Designing a minibinder for a DUF6398 domain-containing protein

The target is a DUF6398 domain-containing protein from Planctomycetota.

Target sequence: MNATTPEFETDCRLHLDRFFAAHPDATMEKRAHKALRLLRASEKPIKGKAEGWAAGIVYAVGTYDRPPVGVPNVLNSEFEKLMGVSMGTARNRAAAVREFMTL

Starting binder sequence: GRRKPTGEERKTLEILVENMRDRLRAPADENTPELVAAMAELALKLYREFGDERMRELFFQLLEKLVRVARVHA

This is the structural model for those sequences.
Amino acid sequence: MNATTPEFETDCRLHLDRFFAAHPDATMEKRAHKALRLLRASEKPIKGKAEGWAAGIVYAVGTYDRPPVGVPNVLNSEFEKLMGVSMGTARNRAAAVREFMTL
Amino acid sequence: GRRKPTGEERKTLEILVENMRDRLRAPADENTPELVAAMAELALKLYREFGDERMRELFFQLLEKLVRVARVHA
């Protein structure tokens, strides 16, 4: 059973939509929403705030098959301000997201 | 012997330089050896392709960082 609540998923989607409004990328956006569905389907408890997980999703899809220096064409400082989390938090959450994406 | 970056590539290079500098500033325990090694490899590749001296400098700084990060994770 997925422990993710509808409120959590809605909040994550809001943060994803906010990010992609500022940094349009249709391919990344599709992958981000797929990753959110996979995260919801996971059997693991989801700990932490929606913005941290949304940041982790964007980071995971943005660094897919690329060196993990940051989200493409986004300054790390701008990413932190927009998502409200540190790059450390984003990378930590992205590691978990990548596990769900490669099951 | 290097090719000139396009306008788009130049913008991307500027962001990469700053993001690599940001990673250099982060504490060693907020990095992994794999992350730092991947950044060093990218910096070297970009130096070889574009001749960007900032990438050469970052490559050596990232190698030094890698030693410190590897020790923390040993």
């Amino acid at each position: 059973m997925n422990a993710t609540t509808p409120e959590f998923e809605t909040d994550c989607r809001l943060h994803l939509d906010r990010f992609f409004a500022a940094h349009p990328d249709a391919t990344m956006e599709k992958r981000a929403h797929k990753a959110l569905r996979l995260l919801r389907a996971s059997e693991k408890p989801i700990k932490g705030k929606a913005e941290g997980w949304a940041a982790g999703i964007v980071y995971a899809v943005g660094t897919y098959d690329r060196p993990p220096v940051g989200v493409p064409n986004v300054l790390n400082s701008e990413f932190e301000k927009l998502m409200g989390v540190s790059m450390g938090t984003a990378r930590n959450r992205a590691a978990a997201v990548r596990e769900f994406m490669t099951l | 012997g290097r090719r000139k970056p396009t306008g788009e590539e130049r913008k991307t290079l500027e962001i990469l330089v700053e993001n690599m500098r940001d990673r250099l500033r982060a504490p060693a325990d907020e990095n992994t050896p794999e992350l730092v090694a991947a950044m060093a490899e990218l910096a070297l590749k970009l130096y070889r392709e574009f001749g960007d001296e900032r990438m050469r400098e970052l490559f050596f700084q990232l190698l030094e960082k890698l030693v410190r990060v590897a020790r923390v994770h040993a």

All structures and binding effects described here are computed predictions, not measurements.

Variant 1. The first parent, meaning the best design so far, is the starting binder. Its I15, in helix 1, rests against target residues N73, V74 and L75. Would trading the parent for the I15->S variant improve binding? Prediction: No, a large setback. The variant cannot be placed confidently on the target. Serine is small and polar, so it probably leaves bare a stretch of target loop that isoleucine covers.

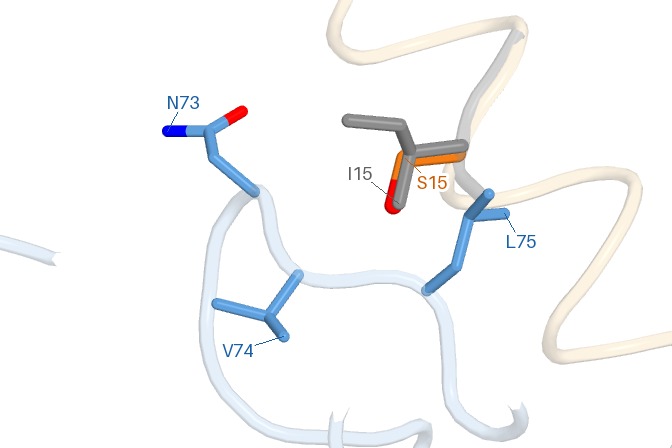
I15->S laid onto the parent's pose near target N73, V74 and L75, with the old side chain gray, the new one orange and target residues blue. Throughout, dashed lines are the polar contacts of just the one model drawn; the discussion ignores those that don't recur across predictions.

Variant 2. Binder N19, in helix 1, hydrogen-bonds to the backbone of target V74 and N76 and lies against N76. Up, down or flat: where does N19->T send binding? Prediction: Down, by a lot. No reliable arrangement of the complex emerges. Threonine is polar too, but its shorter, branched side chain probably cannot reproduce the bonds of the asparagine amide.

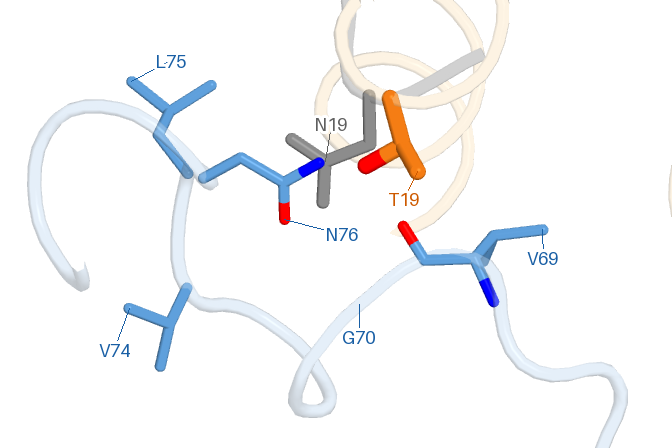
N19->T laid onto the parent's pose, with target V69, G70, V74, L75 and N76.

Variant 3. The mutation N19->L replaces the same asparagine, bonded to the backbone of target V74 and N76, with a nonpolar residue of similar size. Is complex formation favored or disfavored? Prediction: Strongly disfavored. The binder's position on the target becomes uncertain. A leucine side chain makes no hydrogen bonds, which suggests that filling this space is not enough.

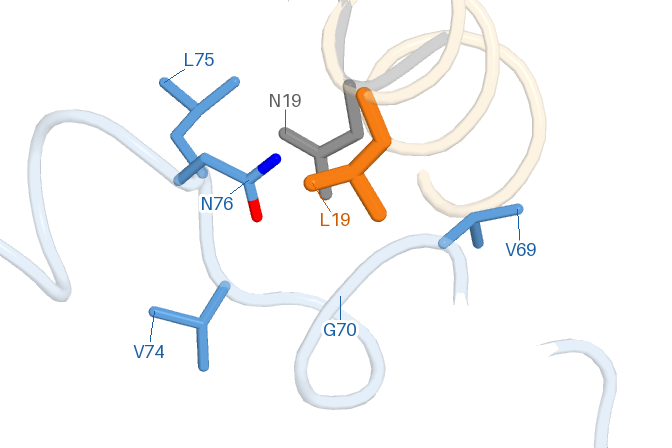
N19->L superimposed on the parent's pose beside target V69, V74, L75 and N76.

Variant 4. Binder M55, in helix 3, has no consistent contact with the target. Does M55->L compromise binding relative to the parent? Prediction: No, it roughly matches it. Leucine makes no lasting contact either, and exchanging hydrophobic residues away from the interface probably changes little. The parent keeps M55.

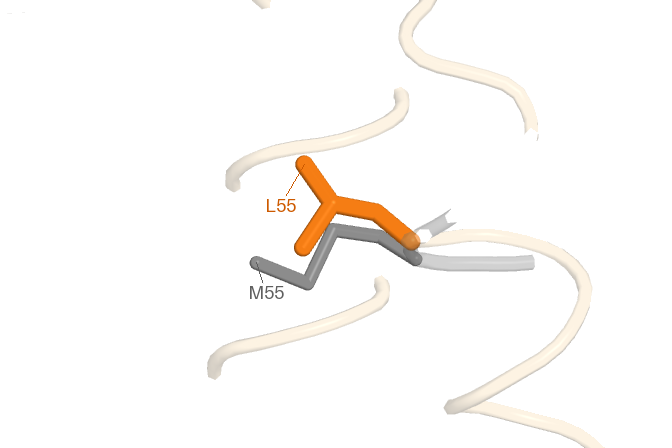
M55->L, with no target residue near enough to be drawn.

Variant 5. Binder L16, in helix 1, just grazes target V69. How does L16->R change binding? Prediction: It erodes binding. The modelled complex is no longer dependable. Although the original contact is light, a long, charged arginine probably fits poorly beside a nonpolar valine, and it may also disturb the binder's own packing.

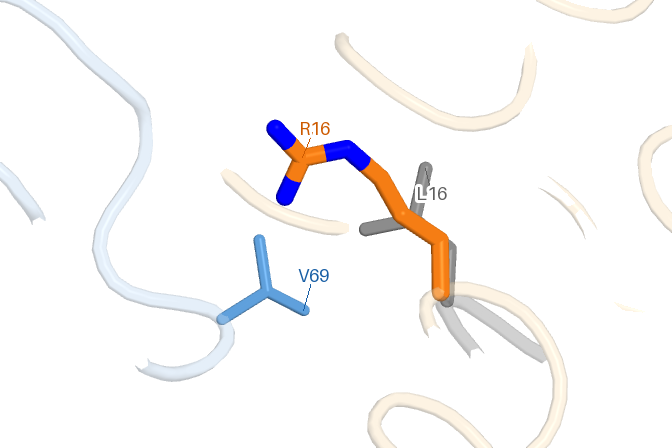
L16->R beside target V69.

Variant 6. The mutation I15->Q puts a longer, polar side chain where helix 1 meets target N73, V74 and L75. What happens to binding? Prediction: It likely drops sharply. No convincing docked position is found. Glutamine has much more bulk than serine and also fares badly, so the nonpolar surface or shape of isoleucine seems to matter.

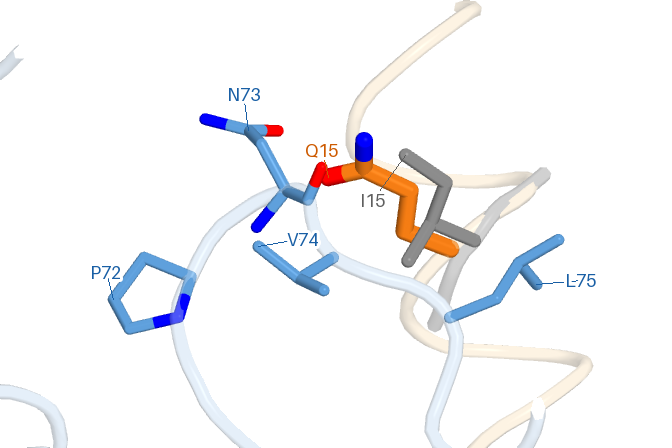
I15->Q laid onto the parent's pose, with target P72, N73, V74 and L75.

Variant 7. Binder E30 sits in a loop and only brushes target R91. Would replacing the parent with the E30->R variant give a better binder? Prediction: No, a major setback. The variant has no well-defined place on the target. So faint a contact hardly explains the size of the loss, but charges act at a distance, and the reversal may turn attraction to target R91 into repulsion.

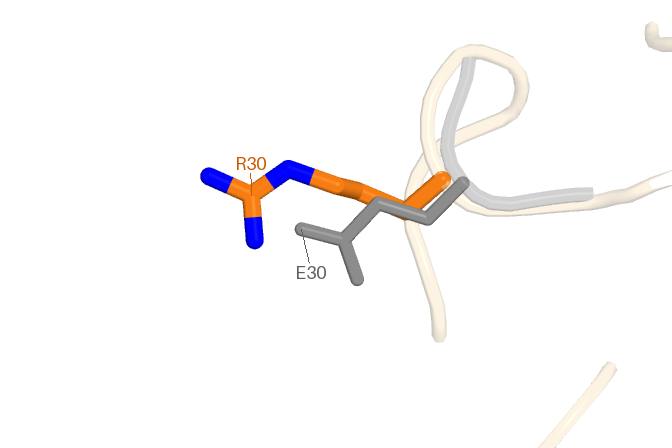
E30->R laid onto the parent's pose, with no target residue close enough to show.

Variant 8. The mutation I15->L exchanges the helix 1 isoleucine that lies along target N73, V74 and L75 for its isomer. Does binding go up, go down or stay flat? Prediction: Down, steeply. The binding mode is left unresolved. Leucine has the same size and similar hydrophobicity but branches farther from the backbone. Taken with serine and glutamine, this points to a need for isoleucine's particular shape.

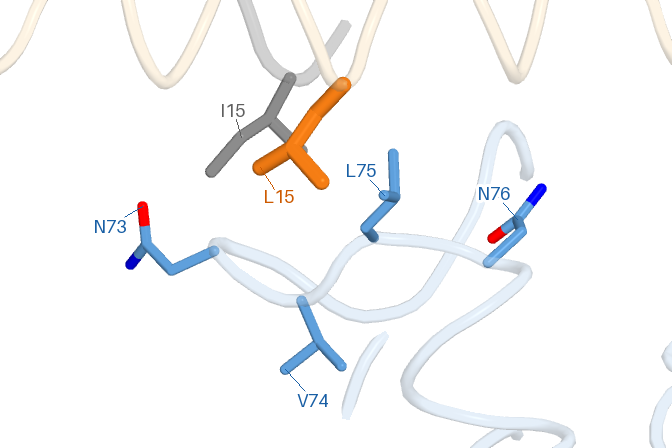
I15->L next to target N73, V74, L75 and N76.

Variant 9. Binder A70, in helix 3, makes no regular contact with the target. Does A70->L favor or disfavor complex formation? Prediction: Neither; formation is essentially unaffected. The larger side chain finds no steady partner on the target, so its added hydrophobic surface presumably goes unused. The mutation is not kept.

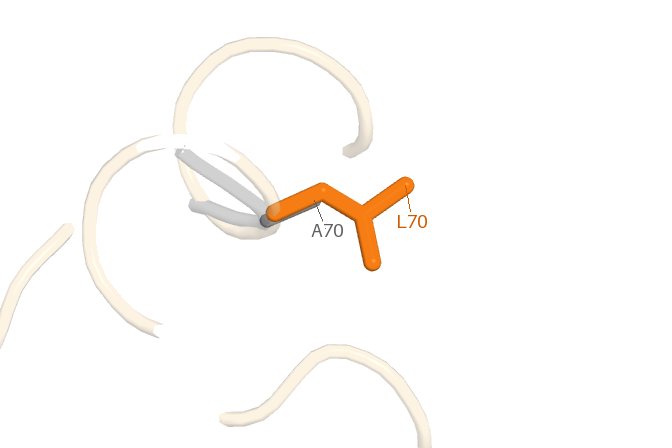
A70->L, with no target residue within drawing range.

Variant 10. Binder R23, in helix 1, holds its positive charge near that of target R91. Does R23->N compromise binding relative to the parent? Prediction: No, it is a large improvement. N23 hydrogen-bonds to the backbone of target V69 and to target N76 and R91. Nearby, binder N19 settles against target V69, and binder D22 against target N76. The gain probably comes both from relieving repulsion and from adding a compact amide that can donate and accept hydrogen bonds. This variant becomes the parent.

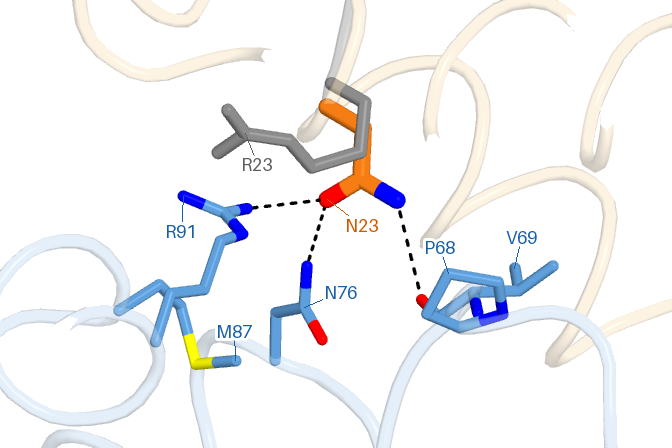
R23->N among target P68, V69, N76, M87 and R91.

Variant 11. Binder L42, in helix 2, leans on target P67. Briefly, what does L42->V do to binding? Prediction: It leaves binding about as it is. Valine still reaches the proline, which suggests that this nonpolar contact tolerates a smaller side chain. The parent retains L42.

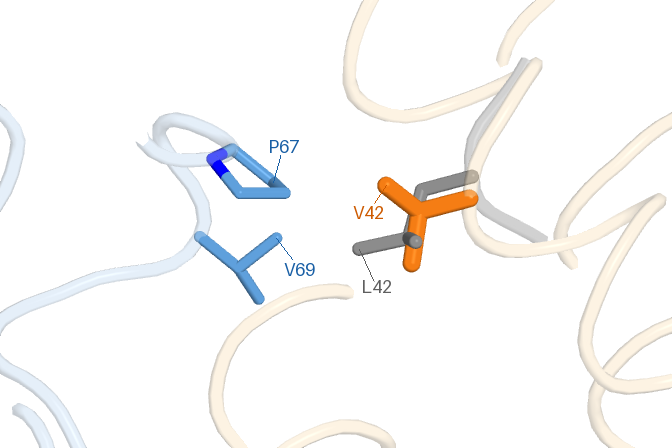
L42->V beside target P67 and V69.

Variant 12. In the current parent, binder N19 fits against target V69, L75 and N76 while bonding to the backbone of V74 and N76. What happens to binding in the N19->V variant? Prediction: It likely falls a long way. No trustworthy pose results. Valine lacks the amide, as threonine and leucine do, and the loss of the backbone bonds is again the probable cause.

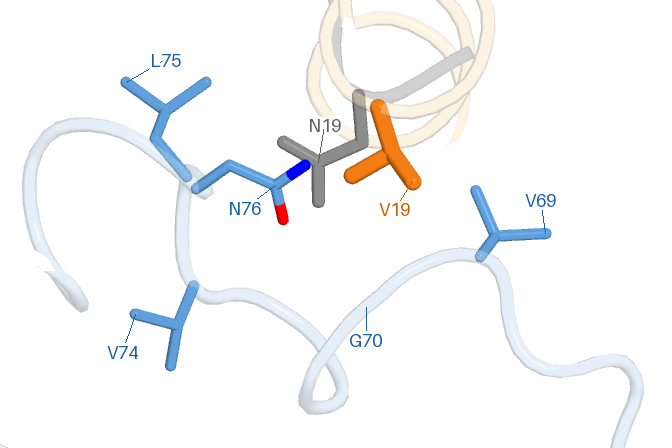
N19->V overlaid on the parent's pose near target V69, V74, L75 and N76.

Variant 13. Binder N23 links helix 1 to target N76, R91 and the backbone of V69 through hydrogen bonds. Would swapping the parent for the N23->V variant improve binding? Prediction: No, a large setback. V23 only skims target R91. Binder N19 gains a hydrogen bond to target N76 and binder L35 meets target R91, but these do not compensate. Since valine is also uncharged, asparagine appears to contribute through its bonds as well as by avoiding repulsion.

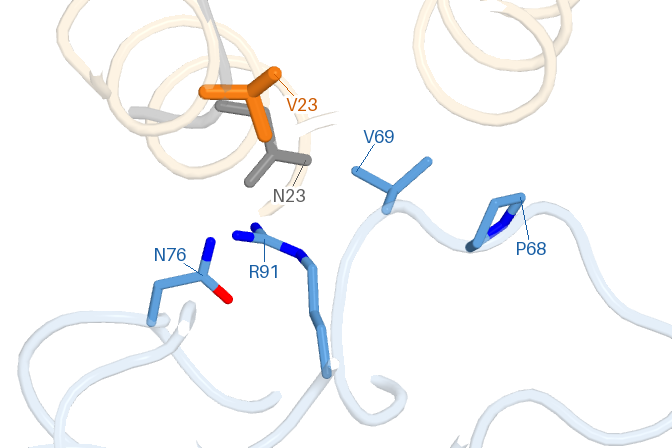
N23->V with target P68, V69, N76 and R91.

Variant 14. The mutation N23->D turns the amide that bonds to target V69, N76 and R91 into a similarly shaped carboxylate. Is the effect on binding up, down or flat? Prediction: Down. D23 keeps a hydrogen bond to target N76 and forms a salt bridge with R91, but loses the bond to the V69 backbone. That bond probably needs a donor, which a carboxylate lacks, and the charge pair does not seem to make up for it. N23 stays.

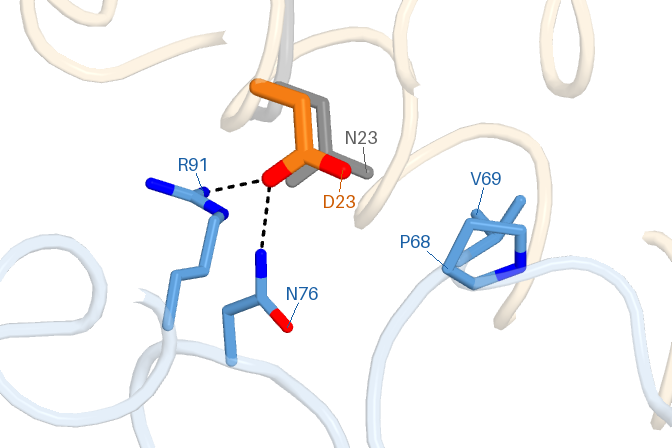
N23->D facing target P68, V69, N76 and R91.

Variant 15. Binder D22, in helix 1, touches target N76 and hydrogen-bonds to it. Is complex formation favored or disfavored by D22->S? Prediction: Neither; it is about the same. S22 scarcely reaches N76, while binder N19 gains a hydrogen bond to that residue and binder L35 comes against target R91. Either the aspartate's contacts are worth little or these adjustments offset their loss. The parent is unchanged.

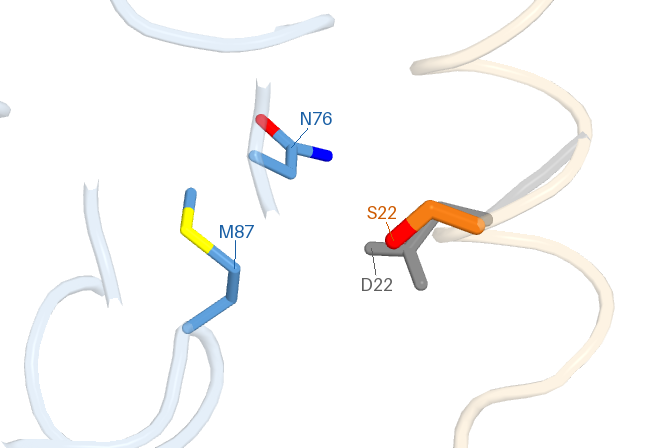
D22->S near target N76 and M87.

Variant 16. Binder L35, in helix 2, sits against target P68. Does L35->E weaken binding relative to the parent? Prediction: No, it is an improvement. E35 preserves the contact with the proline. Binder N19 gains a hydrogen bond to target N76 as binder N23 loses its own, and binder A38 now meets target P67. The contacts do not clearly explain the gain. Glutamate's carbon stem may serve for packing while its charge suits a surface bearing target R91 and R98, though it forms no salt bridge in the model. This variant becomes the parent.

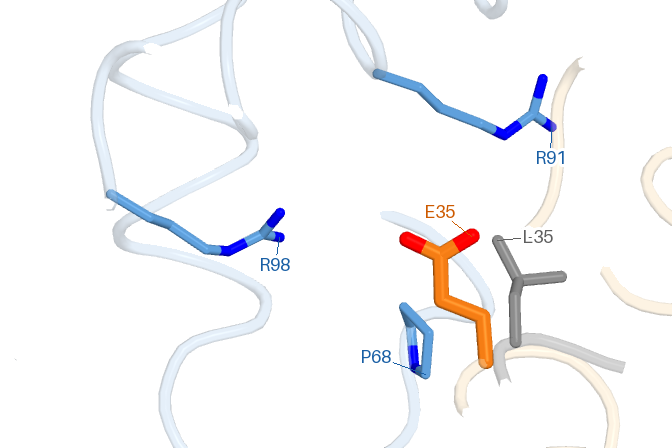
L35->E with target P68, R91 and R98.

Variant 17. In this parent, binder D22 forms a salt bridge with target R91, besides touching and hydrogen-bonding to target N76. In short, how does D22->N alter binding? Prediction: It leaves binding much as it is. N22 keeps the interactions with N76 and gives up the salt bridge. Together with the serine variant, this suggests that a negative charge is optional here. The mutation is not carried forward.

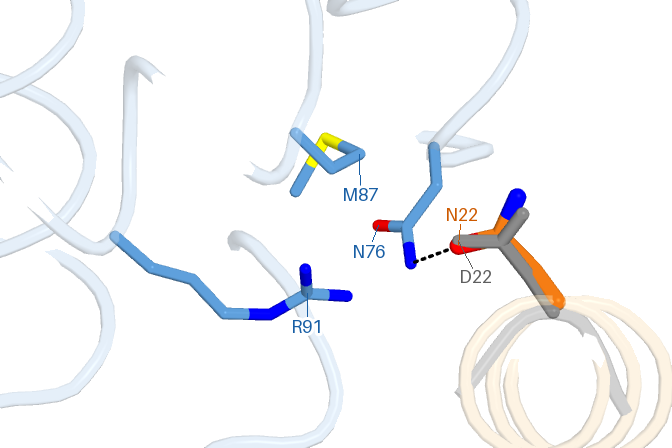
D22->N beside target N76, M87 and R91.

Variant 18. Binder N31, in a loop, makes only glancing contact with target R91. What happens to binding in the N31->F variant? Prediction: It likely goes up. F31 lies against R91, and binder N23 regains its hydrogen bond to target N76. An aromatic ring offers arginine a broad face for packing and possibly a cation-pi interaction, which may account for the gain. This variant becomes the parent.

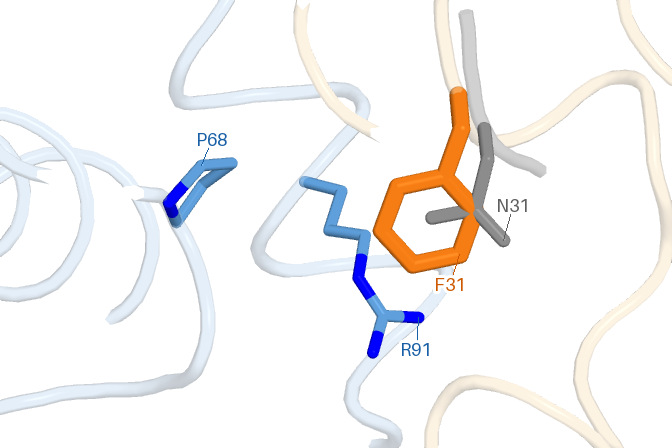
N31->F next to target P68 and R91.

Variant 19. Binder N19 now nestles among target V69, L75 and N76, with hydrogen bonds to the backbone of V74 and N76 and to the N76 side chain. Would exchanging the parent for the N19->F variant improve binding? Prediction: No, a severe setback. The complex cannot be modelled with confidence. Like the other replacements here, phenylalanine cannot supply the amide's bonds, and its ring is probably too bulky as well. The parent keeps N19.

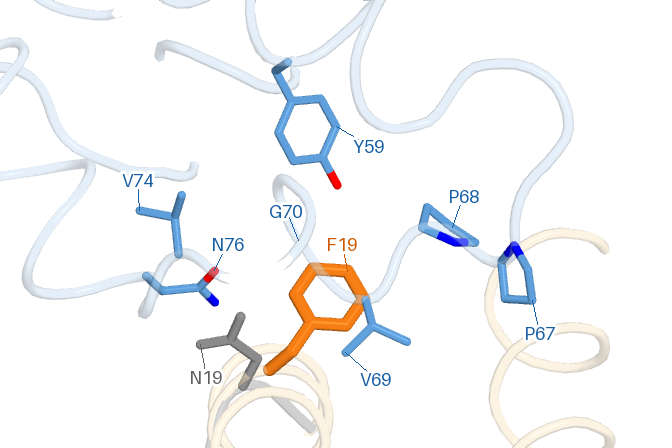
N19->F laid onto the parent's pose among target Y59, P67, P68, V69, G70, V74 and N76.

The best design overall is variant 18, which carries R23->N, L35->E and N31->F. It is predicted to bind far better than the starting binder, and its interface is modelled with confidence.

Final binder sequence: GRRKPTGEERKTLEILVENMRDNLRAPADEFTPEEVAAMAELALKLYREFGDERMRELFFQLLEKLVRVARVHA

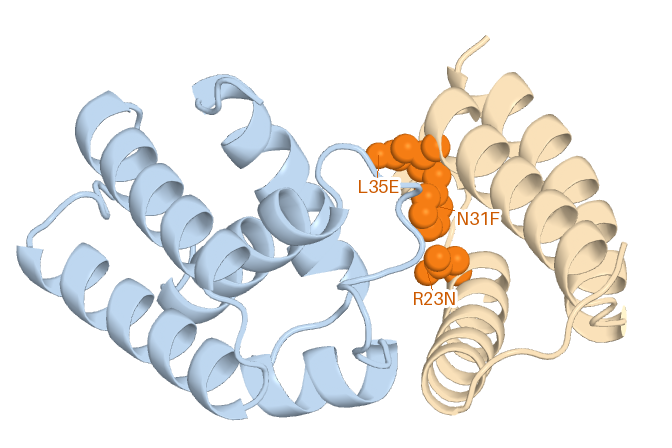
The whole final complex, with the target pale blue, the binder pale orange and the side chains changed by R23->N, N31->F and L35->E as orange spheres.

The predictions favor a binder whose helix 1 closely fits the target surface from V69 to N76. Binder positions 15, 19 and 23 appear to carry this interface. Position 15 prefers isoleucine, even over leucine. Positions 19 and 23 prefer asparagine, whose amide bonds to the target backbone. Binder L16 and M20 add nonpolar contact with target V69, while binder T12 bonds to target N73 and binder E18 lies against target L75, although no variant tests positions 12, 18 or 20.

Around target R91, the predictions favor a neutral amide at binder position 23, an aromatic ring at 31 and glutamate at 30, which forms a salt bridge with R91 in the final model. Helix 2 covers target P67, P68 and V69 through binder E35, A38, M39 and L42, with glutamate preferred to leucine at 35. There is latitude for serine or asparagine at binder position 22 and for valine at 42, and leucine at 55 or 70 makes little difference. The changes to avoid, all predicted to weaken binding, are arginine at binder positions 16, 23 or 30, loss of the amide at 19 or 23, and reshaping the isoleucine at 15.